The starting design was a nanobody modelled against a SnoaL-like domain-containing protein from Corynebacterium.

Target sequence: MTDCQKNPALTSVFRIRDAINSRNLTGLEELFTEDFLDLTDPSGSPRGVEGYMKTLEHFARTLGMHVEEEAIIETPDRIIARVTEHGKGVASIHGEEAAGRPYTIDAVHIFHTRGDLIAAHWGLRNSLDMLVQLGLVEPPRGRK

Starting nanobody: EVQLVESGGGLVQAGGSLRLSCVASGIDFGNHRRAWYRQPPGNERDWVATILLDYTDYADSVKGRFTVSRDNAKNTLYLQMNSLEPEDTATYYCWDGFARIWGQGTLVTVSS

The two are predicted to dock like this:
């Protein structure tokens, strides 16, 4: 297999992971282009850097999430990360019955890149599996 | 079928060196996070080293002594262990984070 060209923004993607896992997002805004958009929510207006930073803060502090990249695909202007997200239920978010219950889910994040900066983000998290693990939803009928 | 098979374990004197191999089959693992763990006798499995693309990381207890690497053409993960200590005695397992599978393990015994 021919090696793909390294994407200079890869270390920026790793810094986002490190920031979430360390609960410290200081200076992370510098990783994004001025015109950055988070495209994750198709039903709402895309958010800029400020909005995405609030999402990352929520992941890091409110949810106490831990993220590990399990696979990375690089192209000249995209980085695709398959990740594992670990967490526990949070009473104020998931209700008292889910509080402290662990979950582990898969997610995929796609970053549009421009040089060493991130210009867009889209993500998909296995939220149904999370809710099943938290005891908030019954598993779909069939194999568990 | 996706499998990981470790080899290279054995008995070695303290201060010695050993290289472990983990051959993967079934799919190309080149862009996956791969890792080594170890389970000392009577203890839990502990993380040792991780490699993802060209990036590596190590447990504090092995930094400077162990080196993780890969040969993508052979679909093989390596752990070079130098300056071995009796505390390094364990069964060593390789792990693929994307496939979420373990190998069967290879035993390393370091005698004083």
């Amino acid at each position: 297999m021919t090696d793909c060209q390294k994407n200079p923004a890869l270390t920026s993607v790793f810094r986002i992971r490190d920031a979430i896992n360390s609960r410290n997002l200081t200076g992370l805004e510098e990783l994004f282009t001025e015109d950055f958009l988070d495209l994750t929510d198709p039903s709402g207006s895309p958010r800029g850097v400020e909005g995405y930073m609030k999402t990352l803060e929520h992941f890091a502090r409110t949810l106490g999430m831990h993220v590990e990249e399990e696979a990375i695909i690089e192209t000249p202007d995209r980085i695709i990360a398959r990740v594992t997200e670990h967490g526990k239920g949070v009473a104020s978010i998931h209700g008292e019955e889910a509080a402290g219950r662990p979950y582990t889910i898969d997610a995929v994040h796609i970053f549009h890149t421009r040089g060493d900066l991130i210009a867009a983000h889209w993500g998909l998290r296995n939220s149904l599996d999370m809710l099943v693990q938290l005891g908030l939803v019954e598993p779909p009928r069939g194999r568990k | 079928e996706v499998q990981l098979v470790e080899s290279g374990g054995g008995l070695v004197q303290a201060g010695g060196s050993l290289r472990l191999s983990c051959v993967a089959s079934g799919i190309d693992f080149g862009n996956h996070r791969r890792a080594w763990y170890r389970q000392p006798p009577g203890n839990e499995r502990d993380w040792v080293a991780t490699i993802l693309l060209d990036y590596t990381d190590y447990a504090d207890s092995v930094k400077g002594r162990f080196t993780v690497s890969r040969d993508n053409a052979k679909n093989t993960l390596y752990l070079q262990m130098n300056s071995l200590e009796p505390e390094d005695t364990a069964t060593y397992y390789c792990w693929d984070g994307f496939a979420r599978i373990w190998g069967q393990g290879t035993l390393v015994t370091v005698s004083s």

Residues are numbered sequentially along each chain, not by an antibody scheme. The binder's CDR1 lay along a target strand, with N31 and R33 making backbone hydrogen bonds to target I72 and E70, and R33 forming salt bridges with target E68 and E70. In CDR2, L52, L53 and Y55 covered a hydrophobic patch formed by target F14 and I72, while D54 paired with target K6. From CDR3, F98 rested on target A71 and R82, and R100 reached target T84 and D106.

Every structure and outcome here was computed, not measured in an experiment.

## Trial 1: D54R

The substitution D54R reversed the charge of the CDR2 residue that had formed a salt bridge with target K6. The variant was predicted to bind better and became the current lead. R54 lay against target K6 and formed a new salt bridge with target E74. Arginine's length probably let it reach that carboxylate while its aliphatic stem supplied packing.

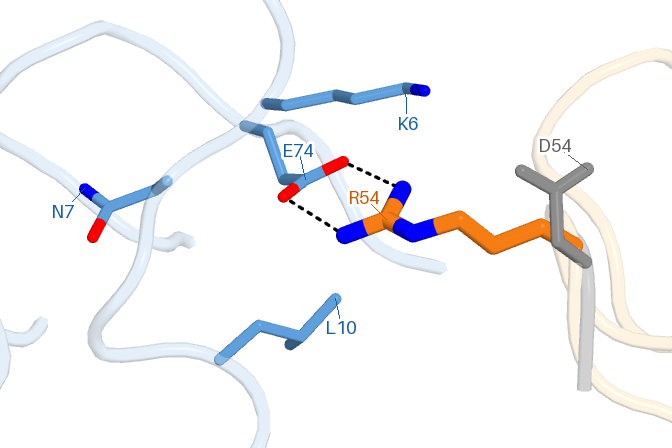
D54R is shown near target K6, N7, L10 and E74, with the old side chain gray, the new one orange and target residues blue. In every panel, a dashed line is a polar contact in that particular model; only those that persist from model to model count as bonds in the text.

## Trial 2: R33H, Y55N, F98H, R100K

These substitutions spanned all three binding loops. R33 had paired with target E68 and E70, Y55 had covered target F14, F98 had met target A71 and R82, and R100 had bonded to target T84 and D106. The combination was predicted to bind far worse and was dropped. The binder could not be placed reliably, so no new contacts could explain the loss.

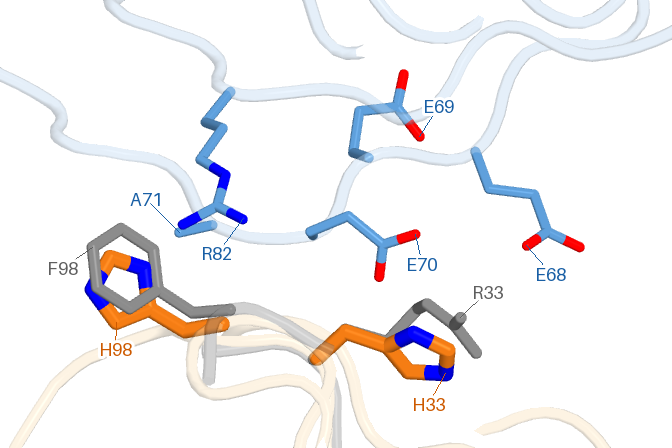
R33H and F98H appear near target E68, E70, A71 and R82, with the variant laid onto the earlier design's pose.

## Trial 3: G30S, Y55R, R100K

G30 in CDR1 had no lasting target contact, Y55 lay on target F14, and R100 bonded to target T84 and D106. Together the substitutions were predicted to improve binding, and all three joined R54 in the current lead.

R55 stayed on target F14 and added a salt bridge to target D18, despite the nearby positive charge of target R17. K100 kept the bridge to target D106 but lost the hydrogen bond, and S30 found no partner. Binder L52 and L53 gained contacts with target E69 and L10, respectively. Adding a charge pair without giving up packing may explain the gain, although Y55R was not tested alone.

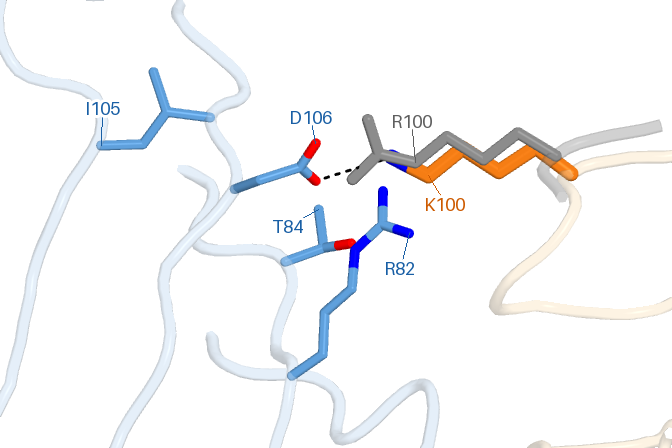
R100K is shown with target R82, T84, I105 and D106.

## Trial 4: L53K, R54Y, F98L

L53 had touched target L10, I72 and E74, R54 had engaged target K6 and E74, and F98 had rested on target A71 and R82. This variant was predicted to bind much worse than the current lead, which was kept.

Its contacts looked reasonable: K53 took over the bridge to target E74, Y54 met target K6, L10 and F14 and hydrogen-bonded to target T11, and L98 added target E70. Binder N31, however, lost a hydrogen bond to target I72. Placing a charge on the hydrophobic patch may have been costly, as may removing R54.

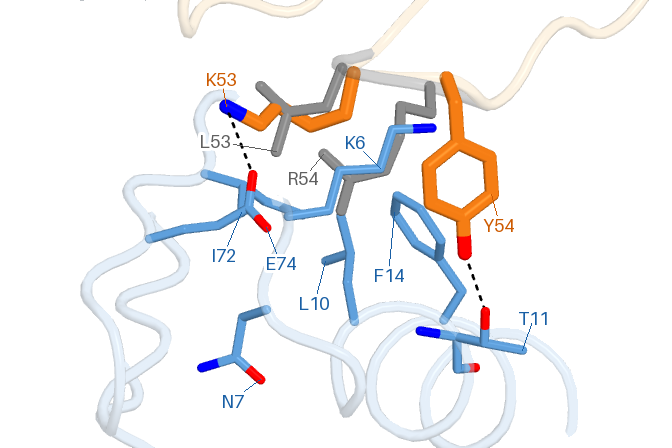
L53K and R54Y are drawn among target K6, L10, T11, F14, I72 and E74.

## Trial 5: F98L

On its own, F98L replaced the CDR3 ring lying against target A71 and R82 with a smaller hydrophobic group. Predicted binding was about the same, so the current lead kept F98. Leucine held both contacts and added target E70, while binder K100 lost its bridge to target D106. The ring thus seemed dispensable, which pointed to the CDR2 substitutions as the likelier problem in trial 4.

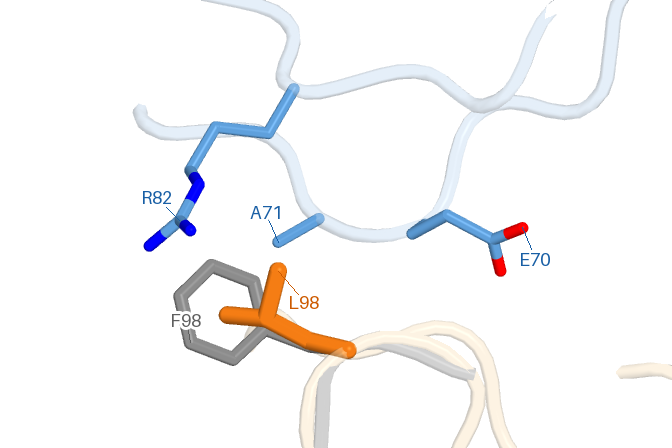
F98L is shown beside target E70, A71 and R82.

## Trial 6: N31T, L52I, R54D, A99N

N31 had hydrogen-bonded to target I72, L52 had contacted target F14, E69 and I72, and R54 had bridged to target E74. A99 had no regular partner. The set was predicted to impair binding greatly and was discarded.

T31 kept only the backbone pairing, I52 retained leucine's contacts and added target A71, D54 returned to target K6, and N99 stayed unengaged. Undoing the substitution from trial 1 probably contributed, perhaps along with the reduced contact at position 31.

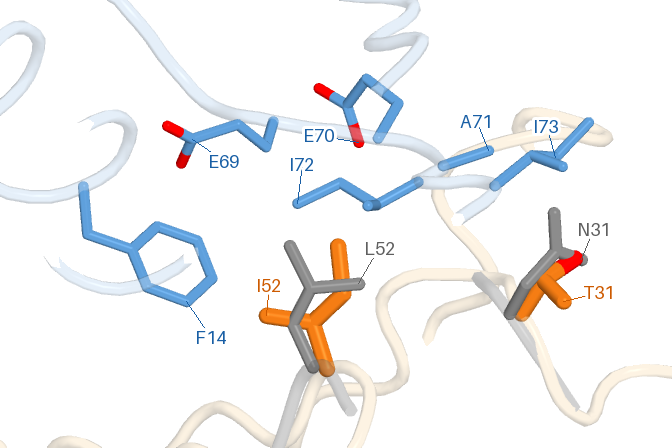
L52I and N31T appear with target F14, E69, A71 and I72.

## Trial 7: R33V

R33 in CDR1 had lain across target E69 and E70 and formed salt bridges with target E68 and E70. With valine there, the binder was predicted to bind far worse, and the current lead stood.

V33 preserved the backbone hydrogen bond and the packing, but could make neither salt bridge. Binder K100 switched from target D106 to E70 without making up the loss. This single substitution suggested that the acidic strand called for a long, positive side chain as well as backbone pairing.

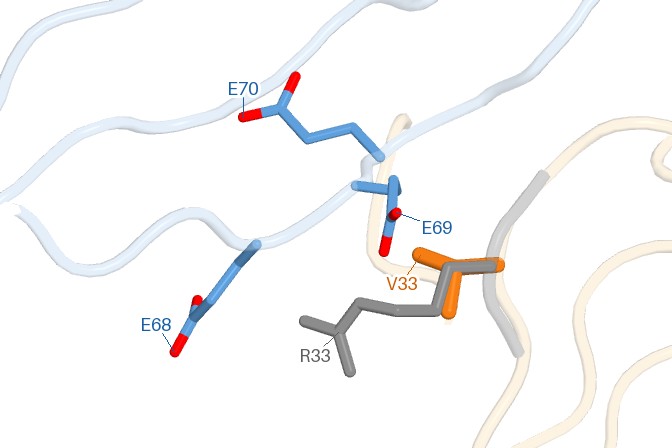
R33V is shown against target E68, E69 and E70.

## Trial 8: H32T, R33S, F98P

H32 had only grazed target E70 and A71, whereas R33 had held the target glutamates and F98 had covered target A71 and R82. The three substitutions were predicted to impair binding severely and were not kept. No dependable pose emerged. Losing R33 was a plausible cause given trial 7, and proline may also have distorted CDR3.

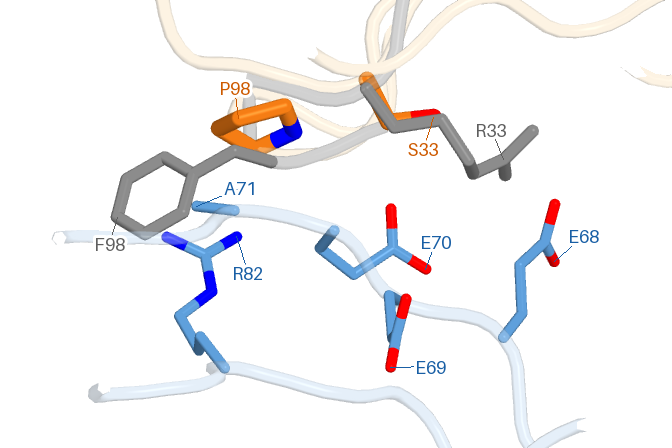
R33S and F98P are drawn with target E68, E69, E70, A71 and R82.

## Trial 9: N31G, L52V, L53F

All three original residues touched target I72, with L52 also reaching target F14 and E69, and L53 target L10 and E74. The variant was predicted to bind far worse, leaving the current lead in place. Its position on the target was too uncertain to interpret. Shrinking two side chains and enlarging a third may have spoiled the fit around target I72.

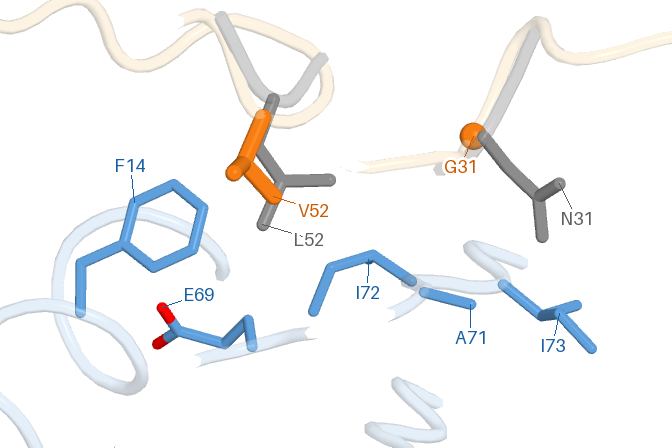
N31G and L52V appear near target F14, E69, A71, I72 and I73.

## Trial 10: R33M, R54Y, R55Y, G97A

R33 had paired with target E68 and E70, R54 with target E74 and R55 with target D18, while G97 in CDR3 just brushed target E70. These changes were predicted to impair binding sharply, and none was carried forward.

M33 stayed on target E70, Y54 on target K6, and Y55 on target F14 and now L10. A97 pressed against target E70, to which binder K100 gained a salt bridge. The arginines' salt bridges were all gone, and neutral packing apparently could not replace them.

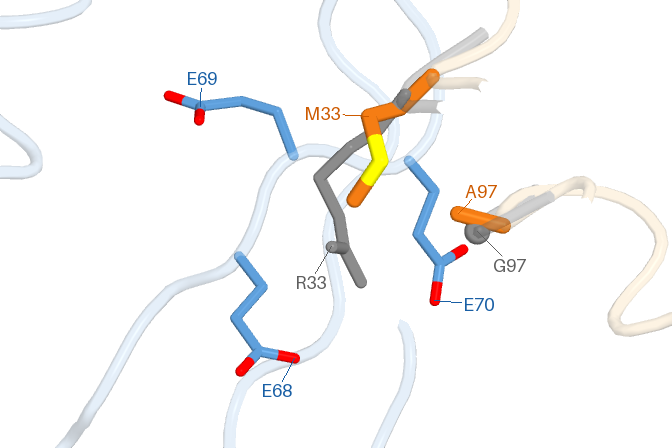
R33M and G97A are shown beside target E68, E69 and E70.

## Trial 11: F29I

This substitution exchanged one hydrophobic side chain for another at a CDR1 position with no persistent target contact. The variant was predicted to bind about as well as the current lead and was not adopted. I29 also stayed off the target, which probably explained the tolerance.

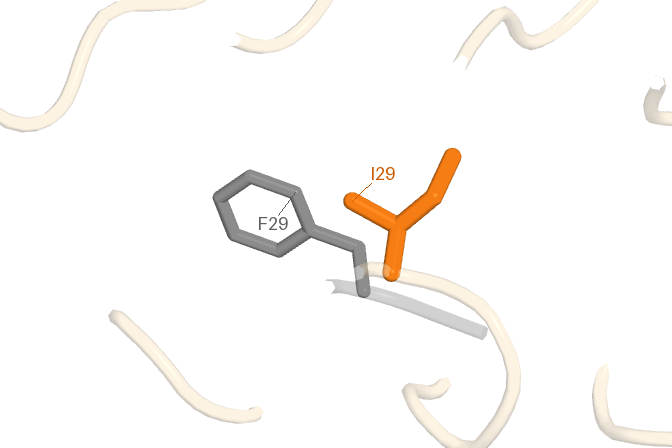
F29I is shown with no target residue close enough to draw.

## Trial 12: L52Q, G97L, F98Y

L52 had sat against target F14, E69 and I72, G97 had skimmed target E70, and F98 had contacted target A71 and R82. The resulting binder was predicted to bind much worse and was set aside. Without a trustworthy pose, the cause remained open. A polar amide on the hydrophobic patch and a bulky residue in place of glycine were both candidates.

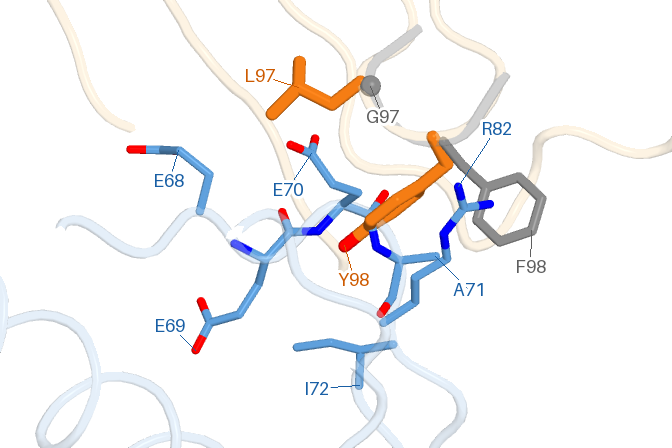
F98Y and G97L appear near target E68, E70, A71 and R82, with the variant superimposed on the earlier design's pose.

## Trial 13: A99L

A99L enlarged a CDR3 residue that had no stable contact with the target. Predicted binding was essentially unchanged, and the current lead kept alanine. L99 found no partner either, so its extra hydrophobic surface presumably went unused.

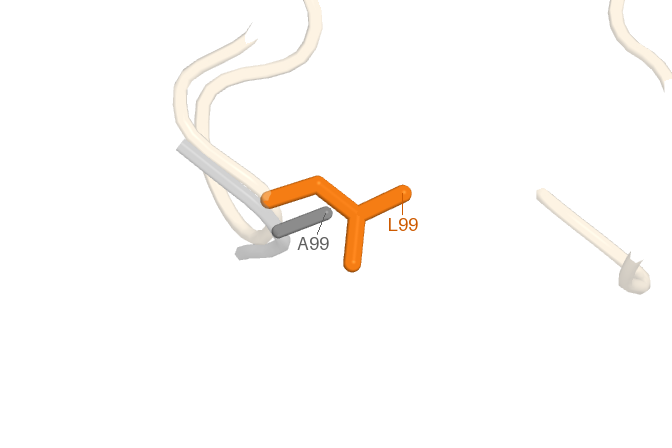
A99L is drawn without target residues, as none is close enough.

## Trial 14: R54I, R55H, G97L

R54 had engaged target K6 and E74, R55 had engaged target F14 and D18, and G97 had scarcely reached target E70. The trio was predicted to impair binding heavily and was rejected. No reliable arrangement of the complex was found. Removing both CDR2 arginines was a likely cost, but could not be separated from the effect of leucine at 97.

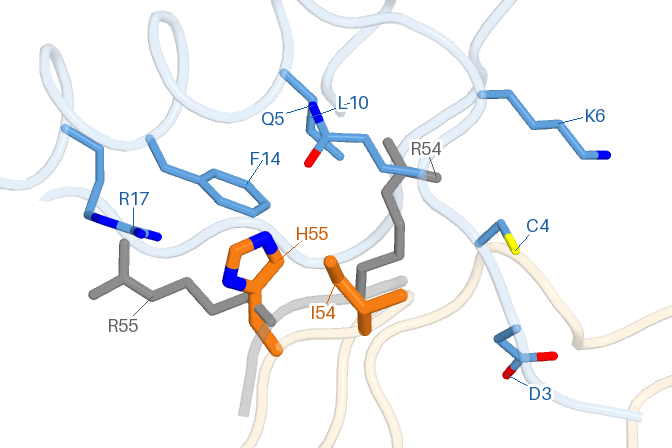
R54I and R55H are shown near target K6, L10, F14 and R17.

## Trial 15: F29I, R34T, G97N, F98L

Neither F29 nor R34 in CDR1 had a consistent target contact. G97 lightly touched target E70, and F98 lay on target A71 and R82. This variant was predicted to bind better, and all four substitutions entered the current lead.

N97 hydrogen-bonded to the backbone of target E69, and L98 rested on target E70 and R82. Binder R33 moved a salt bridge from target E70 to E69, coming closer to target R17, and binder K100 lost its bridge to target D106. F29I and F98L had each been neutral alone, so the new hydrogen bond was an attractive explanation. Still, T34 might have acted indirectly, although like I29 it stayed off the target.

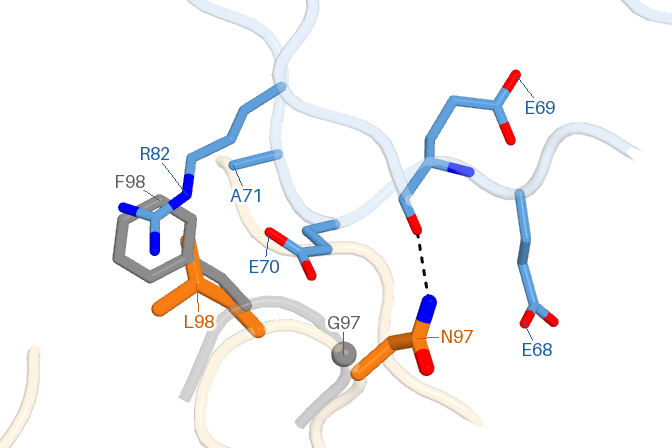
F98L and G97N appear with target E68, E69, E70, A71 and R82.

## Trial 16: R54L, R55N, L98I

R54 and R55 had bridged to target E74 and D18, and L98 had touched target E70 and R82. Replacing them was predicted to impair binding greatly, so the current lead was retained.

L54 made no lasting contact, N55 kept only target F14, and I98 added target A71. Binder L52 slipped off target F14, and the hydrogen bond from binder N97 moved to target E70. The two missing salt bridges seemed the likeliest cause.

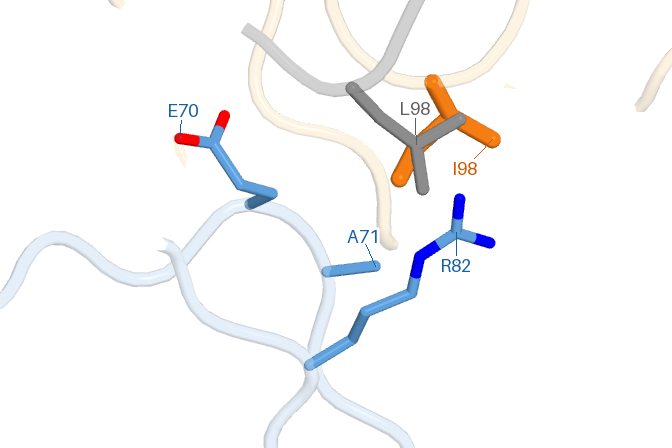
L98I is shown beside target E70, A71 and R82.

## Trial 17: R33K, R54T, N97L

R33 had paired with target E68 and E69, R54 had paired with target E74, and N97 had bonded to the backbone of target E69. The variant was predicted to bind far worse and was not kept.

K33 preserved both salt bridges, but T54 only grazed target L10 and F14, and L97 traded its hydrogen bond for packing against target E68. Binder N31 also lost a hydrogen bond to target I72. The lost polar contacts at 54 and 97 offered the clearer explanation, leaving open whether lysine could serve at 33.

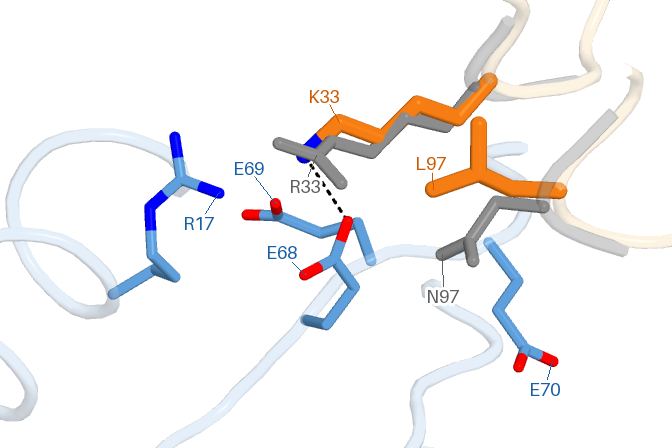
R33K and N97L are drawn with target R17, E68, E69 and E70.

## What the predictions favored

The best design came from trial 15 and was predicted to bind far better than the start. It carried F29I, G30S, R34T, D54R, Y55R, G97N, F98L and R100K.

Final nanobody: EVQLVESGGGLVQAGGSLRLSCVASGIDISNHRTAWYRQPPGNERDWVATILLRRTDYADSVKGRFTVSRDNAKNTLYLQMNSLEPEDTATYYCWDNLAKIWGQGTLVTVSS

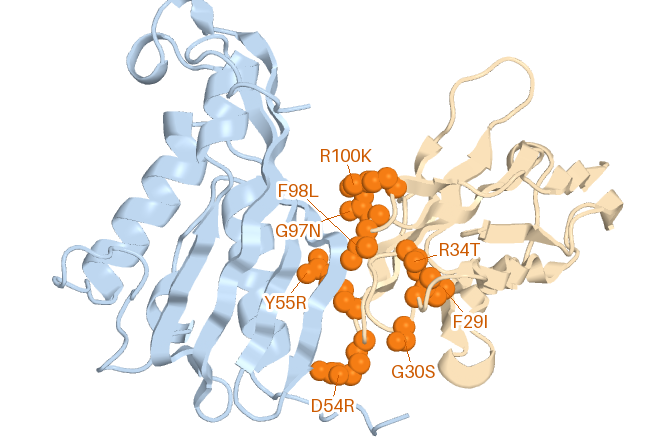
The whole final complex is shown with the target pale blue, the binder pale orange and side chains that differ from the start as orange spheres.

The predictions favored a binder that paired its backbone with the target strand through positions 31 and 33, covered target L10, F14 and I72 with leucines at 52 and 53, and surrounded that patch with long, positive side chains. The firmest evidence, from single substitutions, supported arginine at 33, facing target E68 to E70, and at 54, facing target E74. Support for N31, the two leucines, R55 near target D18 and N97 beside the backbone of target E69 came only from combined changes. Position 98 accepted phenylalanine or leucine, positions 29 and 99 each tolerated a hydrophobic swap, and K100 changed partners readily, ending at target E70.

The changes to avoid, by these predictions, were neutral replacements for the interface arginines and an acidic residue at 54. With less certainty, they also included polar or reshaped side chains at 52 and 53, and leucine at 97.